Client: My target is the flagellar protein FlgN from Cytophagales. The site is mostly helical, with arginines and glutamates beside a hydrophobic patch. How can an antibody Fv satisfy both?

Target: MQPRPLPALQQLQQLHDQLLGLSAYLAADQQVMLRLCREAPAELTRLAGLGLTEGWRRQVRASQELLELACREAAQPQPQWQLVLSALKGALYPWAHLPPPRREPFNPVGPHF

Starting design: VH: EVQLVESGGGLVQPGGSLRLSCAASGFSFIRYEESWVRQAPGKGLEWVATIGESDDDTYYLDSVKGRFTISRDSSKNTLYLQMNSLRAEDTAVYYCAPTSLTKDQYWGQGTLVTVSS VL: DIQMTQSPSSLSASVGDRVTITCKASQNPDFQVAWYQQKPGKAPKTLIYLFLFKATGVPSRFSGSGSGTDFTLTISSLQPEDFATYFCLQDFNSPVTFGQGTKVEIK

Backbone model:
């Protein structure tokens, strides 16, 4: 039996795991952040197509805005890498730490499947 | 120039009704989230209601649920709050306000609602 | 419900001081946090939305940061016009909730 896949969610969780322990001051870690800026946008776009609740759409939009900030900053000649890291964490963390499904279906602000 | 203008406040007896309006110019309410936030004299800010990108996505403070209705008329670029069964504790200045995700972060100047005998 | 606990409730500071105000959420609000400024008799004004973004026209001395449940507004060099009350907000979960406010006063 195949597990129920959410490939975009699994990918974002893997991208979030790569943020763990990164330093804004290390060039190798800055390269990881650049790769995350390249890879995460498509996965967020795929997640946008999966949920219909207001909470899901709000969370995708919030993550997309933070990712755009990170990517724009990372493209600067002298990036503020701490800002890039903070924005990437803000964009990816919600998908790694999804709350369990709630019992209030008519007030669904958080993400759900 | 962006402006938000609230109107419709006033003095009303308990049990009465008012409709607040917030007319926007310089930006569009279409596909944006908007809220009503109130502030009682000398008190902090209290959220009242939010309308999401869809007109059907409405959320209310528990104490106003069933009495207040948030709505939007996109053709007039106006946000509304219909307030029924008003109580003394509803007395406040009412602001139309952004959400944490609203790109256009503008507040109105507020309209006073006074509910007293 | 997510409660936002703001600290300090008030502070006294001099022009030029660095000021930090914190908000702790009782549950993770997934970075859906904003910071507002309000002067007596005036409408609130947004400083920070989505925990990191400065609203249009907000001076560079204001910044937002945070992780998990802890969010901070920083004023790097306090100016005379910054003496006001500051509120945080979360709107990740309904009901939307504000912090209790932090009054910044002249020392």
């Amino acid at each position: 039996m195949q597990p129920r896949p959410l490939p975009a969610l699994q990918q974002l969780q893997q991208l979030h795991d790569q943020l763990l322990g990164l330093s804004a001051y290390l060039a190798a870690d800055q390269q990881v952040m650049l790769r995350l800026c390249r890879e995460a946008p498509a996965e967020l776009t795929r997640l946008a197509g999966l949920g219909l609740t207001e909470g899901w759409r709000r969370q995708v939009r919030a993550s997309q805005e933070l990712l755009e900030l990170a990517c724009r900053e990372a493209a600067q000649p002298q990036p503020q890498w701490q800002l890039v890291l903070s924005a990437l964490k803000g964009a990816l963390y919600p998908w790694a730490h999804l709350p369990p499904p709630r019992r209030e279906p008519f007030n669904p602000v958080g993400p759900h499947f | 120039e962006v402006q938000l203008v609230e109107s419709g406040g006033g003095l009303v007896q308990p049990g009465g009704s008012l409709r607040l309006s917030c007319a926007a110019s310089g930006f569009s309410f279409i596909r944006y989230e908007e809220s009503w936030v109130r502030q009682a004299p000398g008190k902090g800010l209290e959220w009242v209601a939010t309308i999401g990108e869809s007109d059907d996505d409405t959320y209310y403070l528990d104490s106003v649920k069933g009495r207040f209705t948030i709505s939007r008329d996109s053709s007039k670029n106006t946000l509304y709050l219909q307030m029924n069964s008003l109580r003394a504790e509803d007395t406040a200045v009412y602001y139309c306000a952004p959400t944490s995700l609203t790109k256009d972060q503008y507040w109105g100047q507020g309209t006073l609602v006074t509910v007293s005998s | 419900d997510i409660q936002m606990t703001q600290s300090p409730s008030s502070l006294s500071a001099s022009v030029g001081d660095r000021v930090t105000i914190t908000c702790k959420a009782s549950q993770n609000p997934d970075f859906q946090v904003a910071w507002y400024q309000q002067k007596p008799g005036k409408a609130p004004k947004t400083l920070i939305y989505l925990f990191l973004f400065k609203a249009t026209g907000v001076p560079s001395r204001f910044s937002g940061s945070g992780s998990g449940t802890d969010f901070t507004l920083t004023i790097s060099s306090l100016q005379p016009e910054d003496f006001a009350t500051y509120f945080c907000l979360q709107d990740f979960n309904s009901p939307v909730t504000f912090g209790q406010g932090t009054k910044v006063e002249i020392k």

Consultant: It needs to pair the charges while covering the nonpolar surface. Initially, heavy-chain Glu33 and light-chain Asp91 form salt bridges with target Arg58, while light-chain residues 50 to 53 cover the patch around target Leu66. Numbering is sequential along each chain, and residues without a chain label are the target's. All structures and binding effects here are computed, plausible estimates rather than measurements.

Client: What happens with heavy-chain E53N and light-chain F51L?

Consultant: The modelled interface deteriorates sharply, leaving no reliable pose. Asparagine cannot keep the glutamate's salt bridge to Arg61, and leucine offers less surface than the phenylalanine lying against Leu66 and Gly90. Either could be responsible.

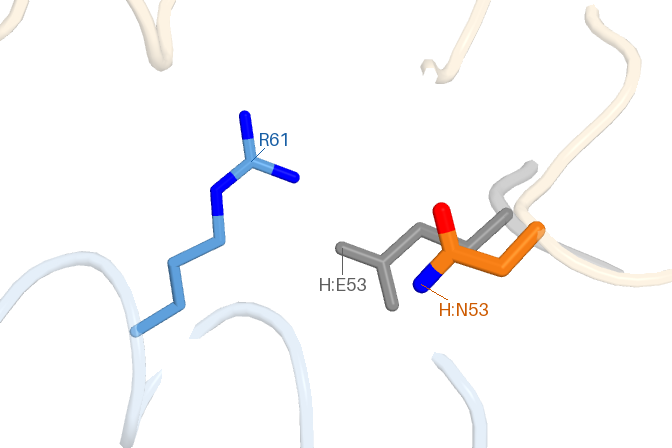
Heavy-chain E53N near Arg61, overlaid on the earlier pose, with old side chains gray, new ones orange and target residues blue. Each close-up shows one of several predicted models, with close polar atoms joined by dashes; the text follows the consensus of the predictions, so the two can differ.

Client: And heavy-chain S100E and L101N with light-chain D91Q and S94T?

Consultant: A large predicted loss, with no dependable placement. Both serines are marginal contacts, but the leucine rests on Arg58 and Ala62 and the aspartate pairs with Arg58. Weakening the hold on that arginine is a plausible cause.

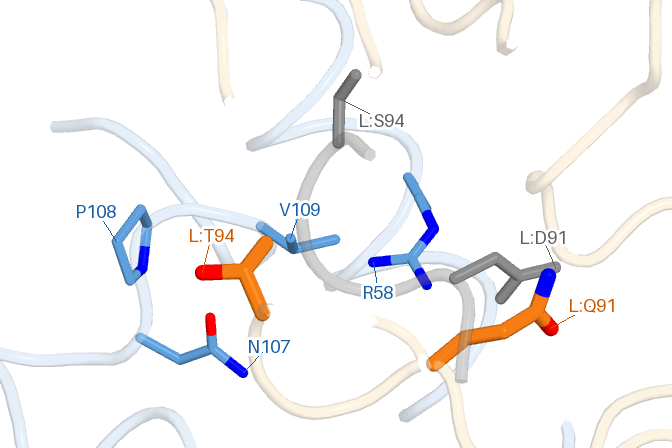
Light-chain D91Q and S94T with Arg58, Asn107, Pro108 and Val109.

Client: What about heavy-chain G52S and E53D?

Consultant: Predicted affinity increases, making this the best design so far. Serine packs against Glu54, which glycine only grazes, and the shorter acid keeps the Arg61 salt bridge. The pose shifts: heavy-chain Thr99 hydrogen-bonds to Arg58, and heavy-chain Asp57 escapes its like-charge encounter with Glu54. Both replacements carry forward.

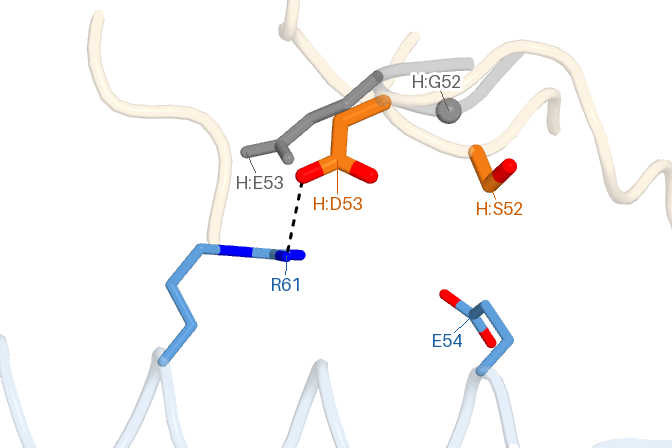
Heavy-chain G52S and E53D with Glu54 and Arg61.

Client: Suppose we add heavy-chain T58K and light-chain F53N.

Consultant: That variant ranks far lower and has no trustworthy pose. The threonine hydrogen-bonds to the backbone of Phe106, and the phenylalanine covers Glu65, Leu66 and Leu69. Polar asparagine probably suits those leucines poorly, though lysine may share the blame.

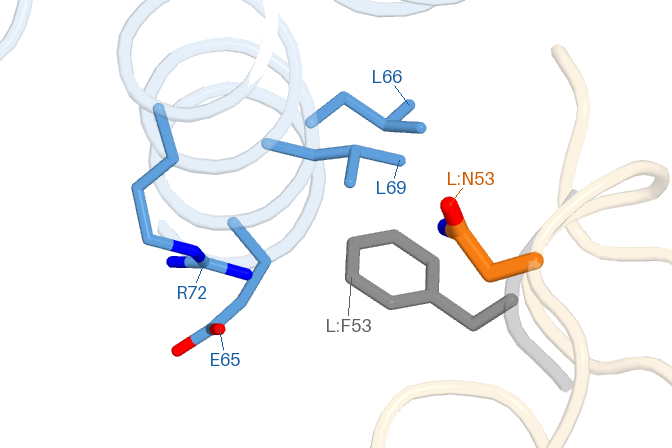
Light-chain F53N overlaid on the earlier pose, with Glu65, Leu66, Leu69 and Arg72.

Client: How do light-chain N28I and F31L fare?

Consultant: They are predicted to be strongly deleterious, and the pose becomes uncertain. The asparagine has no stable contact at this stage, so I suspect the loss of the ring lying on Gly90 and Tyr93. Glycine leaves a flat spot that suits an aromatic face.

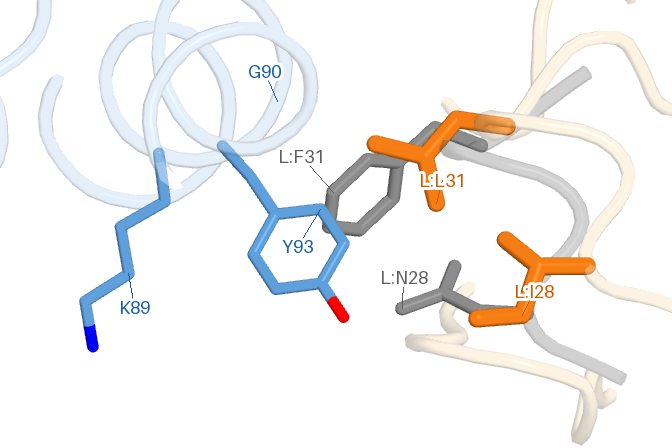
Light-chain N28I and F31L with Lys89, Gly90 and Tyr93.

Client: And heavy-chain S100T with L101Y?

Consultant: Predicted affinity decreases steeply, with no convincing pose. The serine only brushes Arg58, whereas the leucine fits against Arg58, Arg61 and Ala62. Tyrosine may be too bulky there.

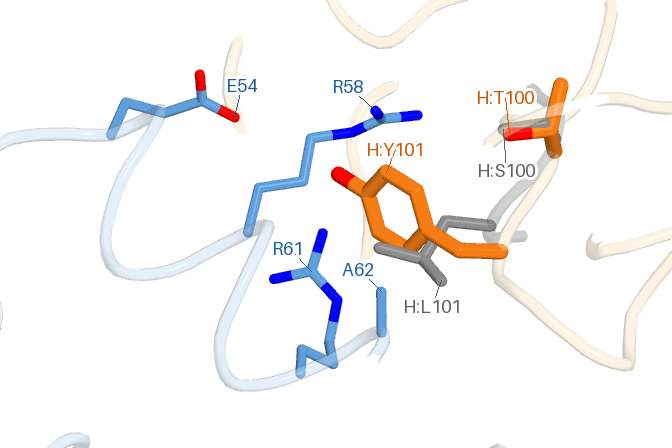
Heavy-chain S100T and L101Y overlaid on the earlier pose, with Glu54, Arg58, Arg61 and Ala62.

Client: What about heavy-chain S100T and L101I with light-chain F92W and N93Q?

Consultant: The variant ranks lower. Tryptophan adds Gln59 to the existing Pro101 contact, and glutamine packs on Arg102. But threonine gains nothing, and isoleucine keeps only Arg58 of leucine's three partners. Salt bridges to Arg57 and Arg61 and a hydrogen bond to Arg58 also disappear, perhaps outweighing the new packing.

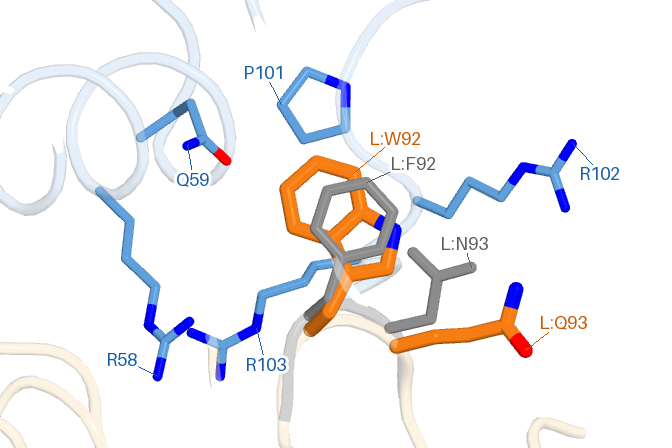
Light-chain F92W and N93Q with Arg58, Gln59, Pro101, Arg102 and Arg103.

Client: What do light-chain D30M and S94Y do?

Consultant: The modelled interface improves, and both join the best design so far. Aspartate touches only Pro94, while flexible, nonpolar methionine spreads over Tyr93, Pro94 and Leu98. Tyrosine packs against and hydrogen-bonds to His112, where serine has no lasting contact. The pose shifts, bringing light-chain Phe92 onto Leu98. Broader hydrophobic coverage probably helps.

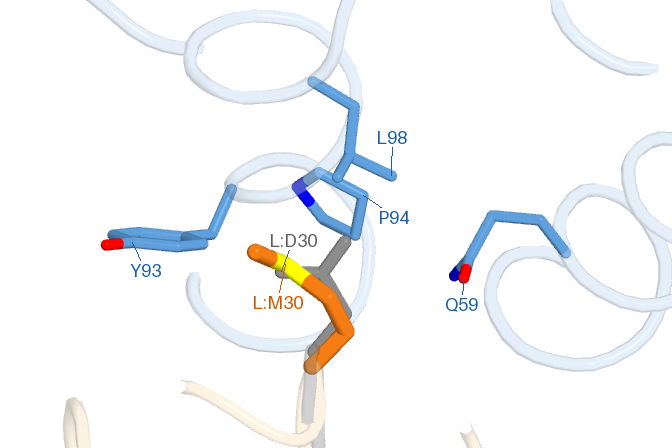
Light-chain D30M with Gln59, Tyr93, Pro94 and Leu98.

Client: And heavy-chain L101T with light-chain F53V?

Consultant: The pair is predicted to be neutral and is not kept. Threonine holds Arg58 but loses Ala62, and valine scarcely reaches Leu66 and Leu69. New polar contacts may compensate, including heavy-chain Asp53 with Arg57 and light-chain Tyr49 with Glu65.

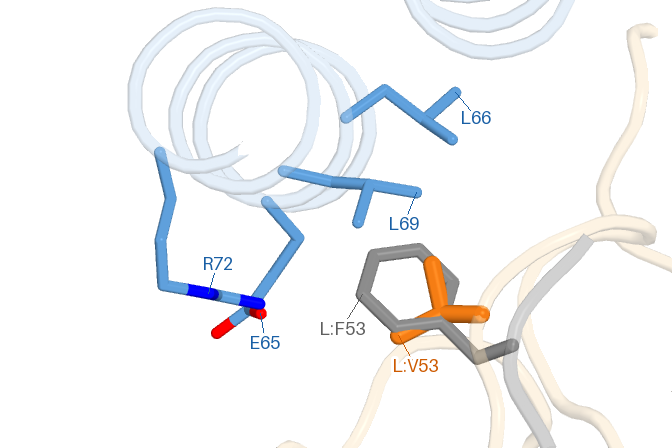
Light-chain F53V with Glu65, Leu66, Leu69 and Arg72.

Client: What about heavy-chain L101G and light-chain M30F?

Consultant: Here the predicted loss is large, and no pose is credible. Glycine removes the side chain resting on Arg58 and Ala62, and a rigid ring may not follow Tyr93, Pro94 and Leu98 as methionine does.

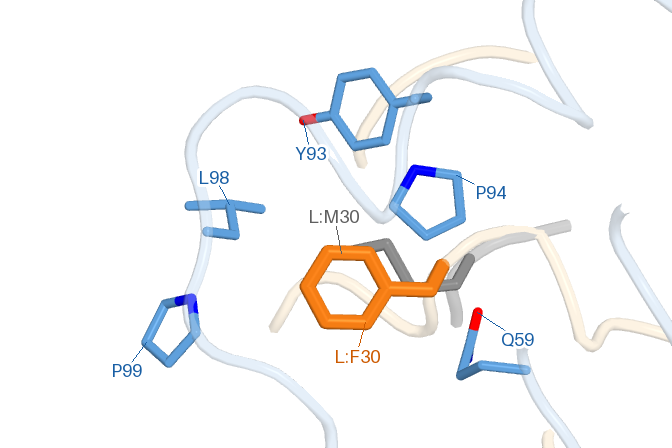
Light-chain M30F with Gln59, Tyr93, Pro94, Leu98 and Pro99.

Client: How about light-chain N28L and Y94W?

Consultant: Predicted affinity is essentially unchanged, so neither is adopted. Leucine trades a hydrogen bond to Tyr93 for packing against it, and tryptophan leaves His112 for Arg58. It looks like an even exchange.

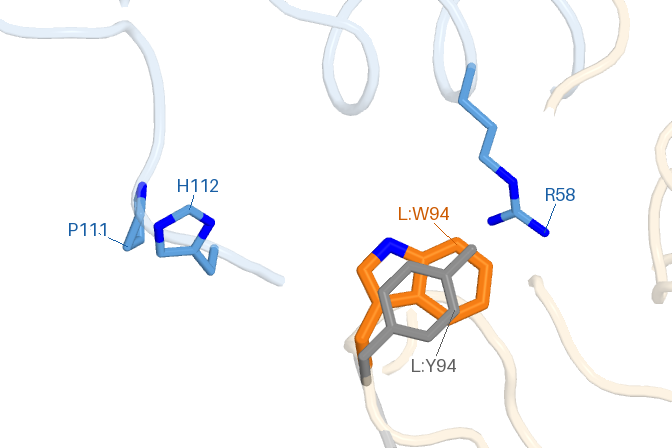
Light-chain Y94W with Arg58, Pro111 and His112.

Client: And heavy-chain D53E and T99E with light-chain F53I and A55L?

Consultant: This variant ranks about the same and is set aside. Heavy-chain Glu99 gains a salt bridge to Arg58. Heavy-chain Glu53 keeps Arg61 but brings its charge near Glu54, and heavy-chain Glu33 loses its Arg61 bridge, so the effects may cancel. Isoleucine retains Glu65 and Leu66 but not Leu69, and the new leucine makes no steady contact.

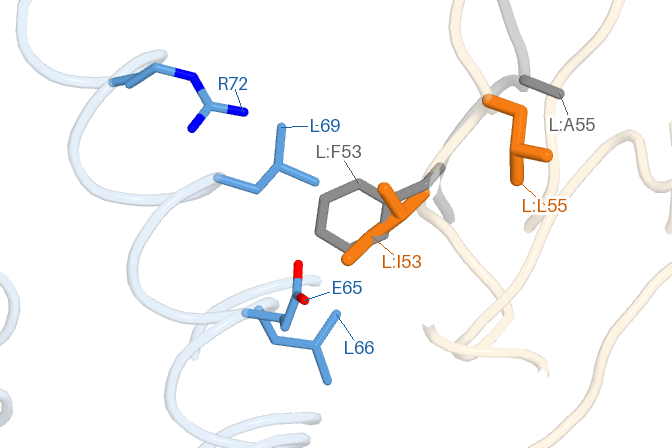
Light-chain F53I and A55L with Glu65, Leu66, Leu69 and Arg72.

Client: What of heavy-chain E33L and Y59F with light-chain Q32L and F51L?

Consultant: The modelled interface deteriorates severely, without a settled pose. Three replacements remove polar groups: the acid bridging Arg58 and Arg61, the hydroxyl bonding to Glu54, and the amide bonding to Arg58 and Gln59. The ring on Leu66 and Gly90 goes too, so no single cause stands out.

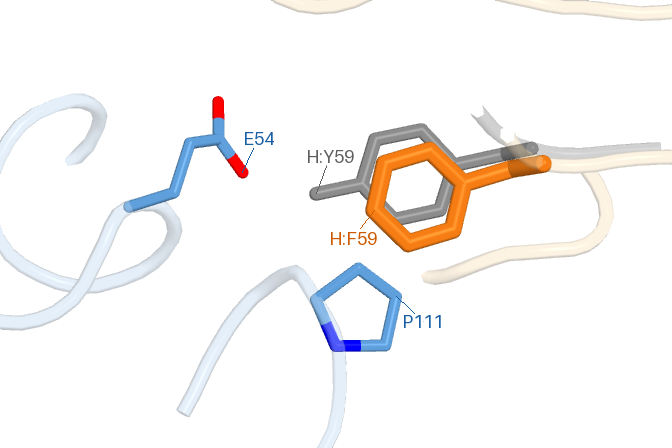
Heavy-chain Y59F overlaid on the earlier pose, with Glu54 and Pro111.

Client: And heavy-chain L101H with light-chain Q32W?

Consultant: The variant ranks much lower, with no reliable placement. Both original side chains contact Arg58, and two rings may crowd it while disrupting the glutamine's hydrogen bond to Gln59.

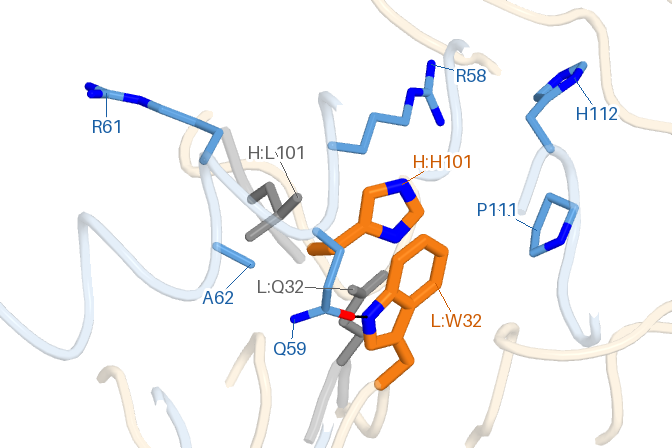
Heavy-chain L101H and light-chain Q32W with Arg58, Gln59, Arg61, Ala62, Pro111 and His112.

Client: What about heavy-chain E33Y and D53W with light-chain M30W and D91Q?

Consultant: Predicted affinity decreases drastically, and the pose is unresolved. Three acids that pair with Arg58 or Arg61 vanish together, probably leaving those charges poorly satisfied. Tryptophan may also fit methionine's site badly.

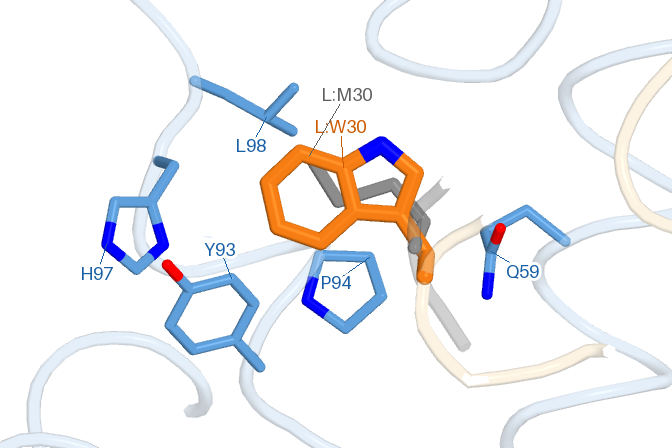
Light-chain M30W with Gln59, Tyr93, Pro94, His97 and Leu98.

Client: And heavy-chain D55R with light-chain Q32H, F53I and V96W?

Consultant: The set is predicted to be beneficial, and all four are kept. Tryptophan packs on Arg58, where valine has no steady contact. Histidine preserves the hydrogen bond to Gln59 but not to Arg58, isoleucine covers Glu65 and Leu66, and heavy-chain position 55 stays out of steady contact. A broad ring against arginine is an appealing explanation, but no variant isolates it.

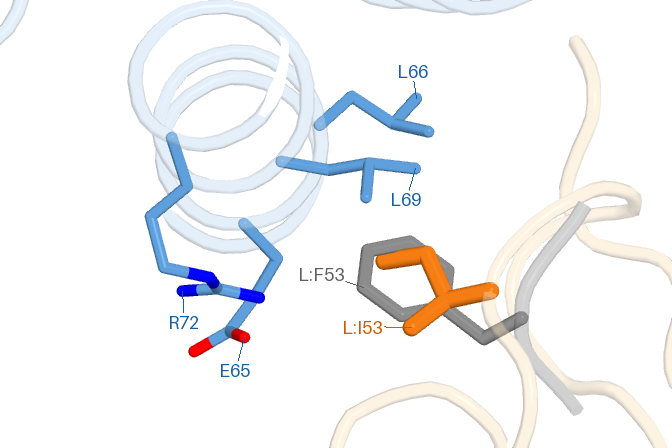
Light-chain F53I with Glu65, Leu66, Leu69 and Arg72.

Client: Which design is best overall?

Consultant: That last variant, which ranks far higher than the start and has a confidently predicted interface. It carries heavy-chain G52S, E53D and D55R, and light-chain D30M, Q32H, F53I, S94Y and V96W.

Final design: VH: EVQLVESGGGLVQPGGSLRLSCAASGFSFIRYEESWVRQAPGKGLEWVATISDSRDDTYYLDSVKGRFTISRDSSKNTLYLQMNSLRAEDTAVYYCAPTSLTKDQYWGQGTLVTVSS VL: DIQMTQSPSSLSASVGDRVTITCKASQNPMFHVAWYQQKPGKAPKTLIYLFLIKATGVPSRFSGSGSGTDFTLTISSLQPEDFATYFCLQDFNYPWTFGQGTKVEIK

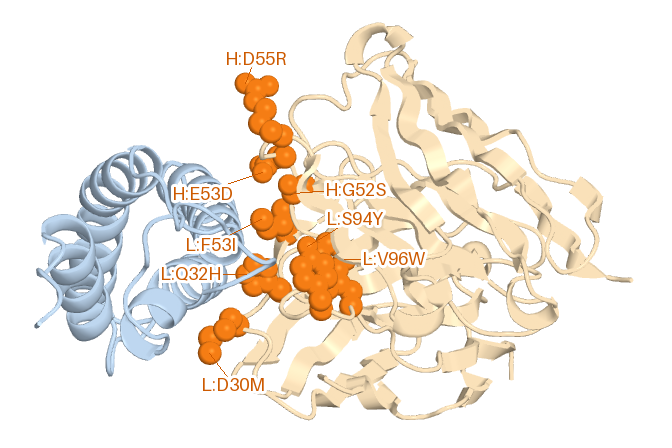
The final complex, target pale blue and binder pale orange, with side chains that differ from the start as orange spheres.

Client: So what does this target want?

Consultant: The predictions favor surrounding Arg58 with acids at heavy-chain 33 and light-chain 91, plus packing from heavy-chain Leu101 and light-chain Trp96. Heavy-chain Asp57 and Lys103 pair with Arg57 and Glu68, and light-chain 32 supplies a hydrogen bond to Gln59, as light-chain Tyr94 now does to Glu54.

On the nonpolar side, they favor methionine at light-chain 30, phenylalanines at light-chain 31 and 51 over Gly90, and leucines at light-chain 50 and 52 around Leu66. Light-chain 53 accepts several hydrophobic sizes.

They disfavor removing the arginines' acidic partners, shrinking the rings over Gly90, aromatics at light-chain 30, and rings or glycine at heavy-chain 101. Since every variant combines replacements, each single-position preference remains an inference.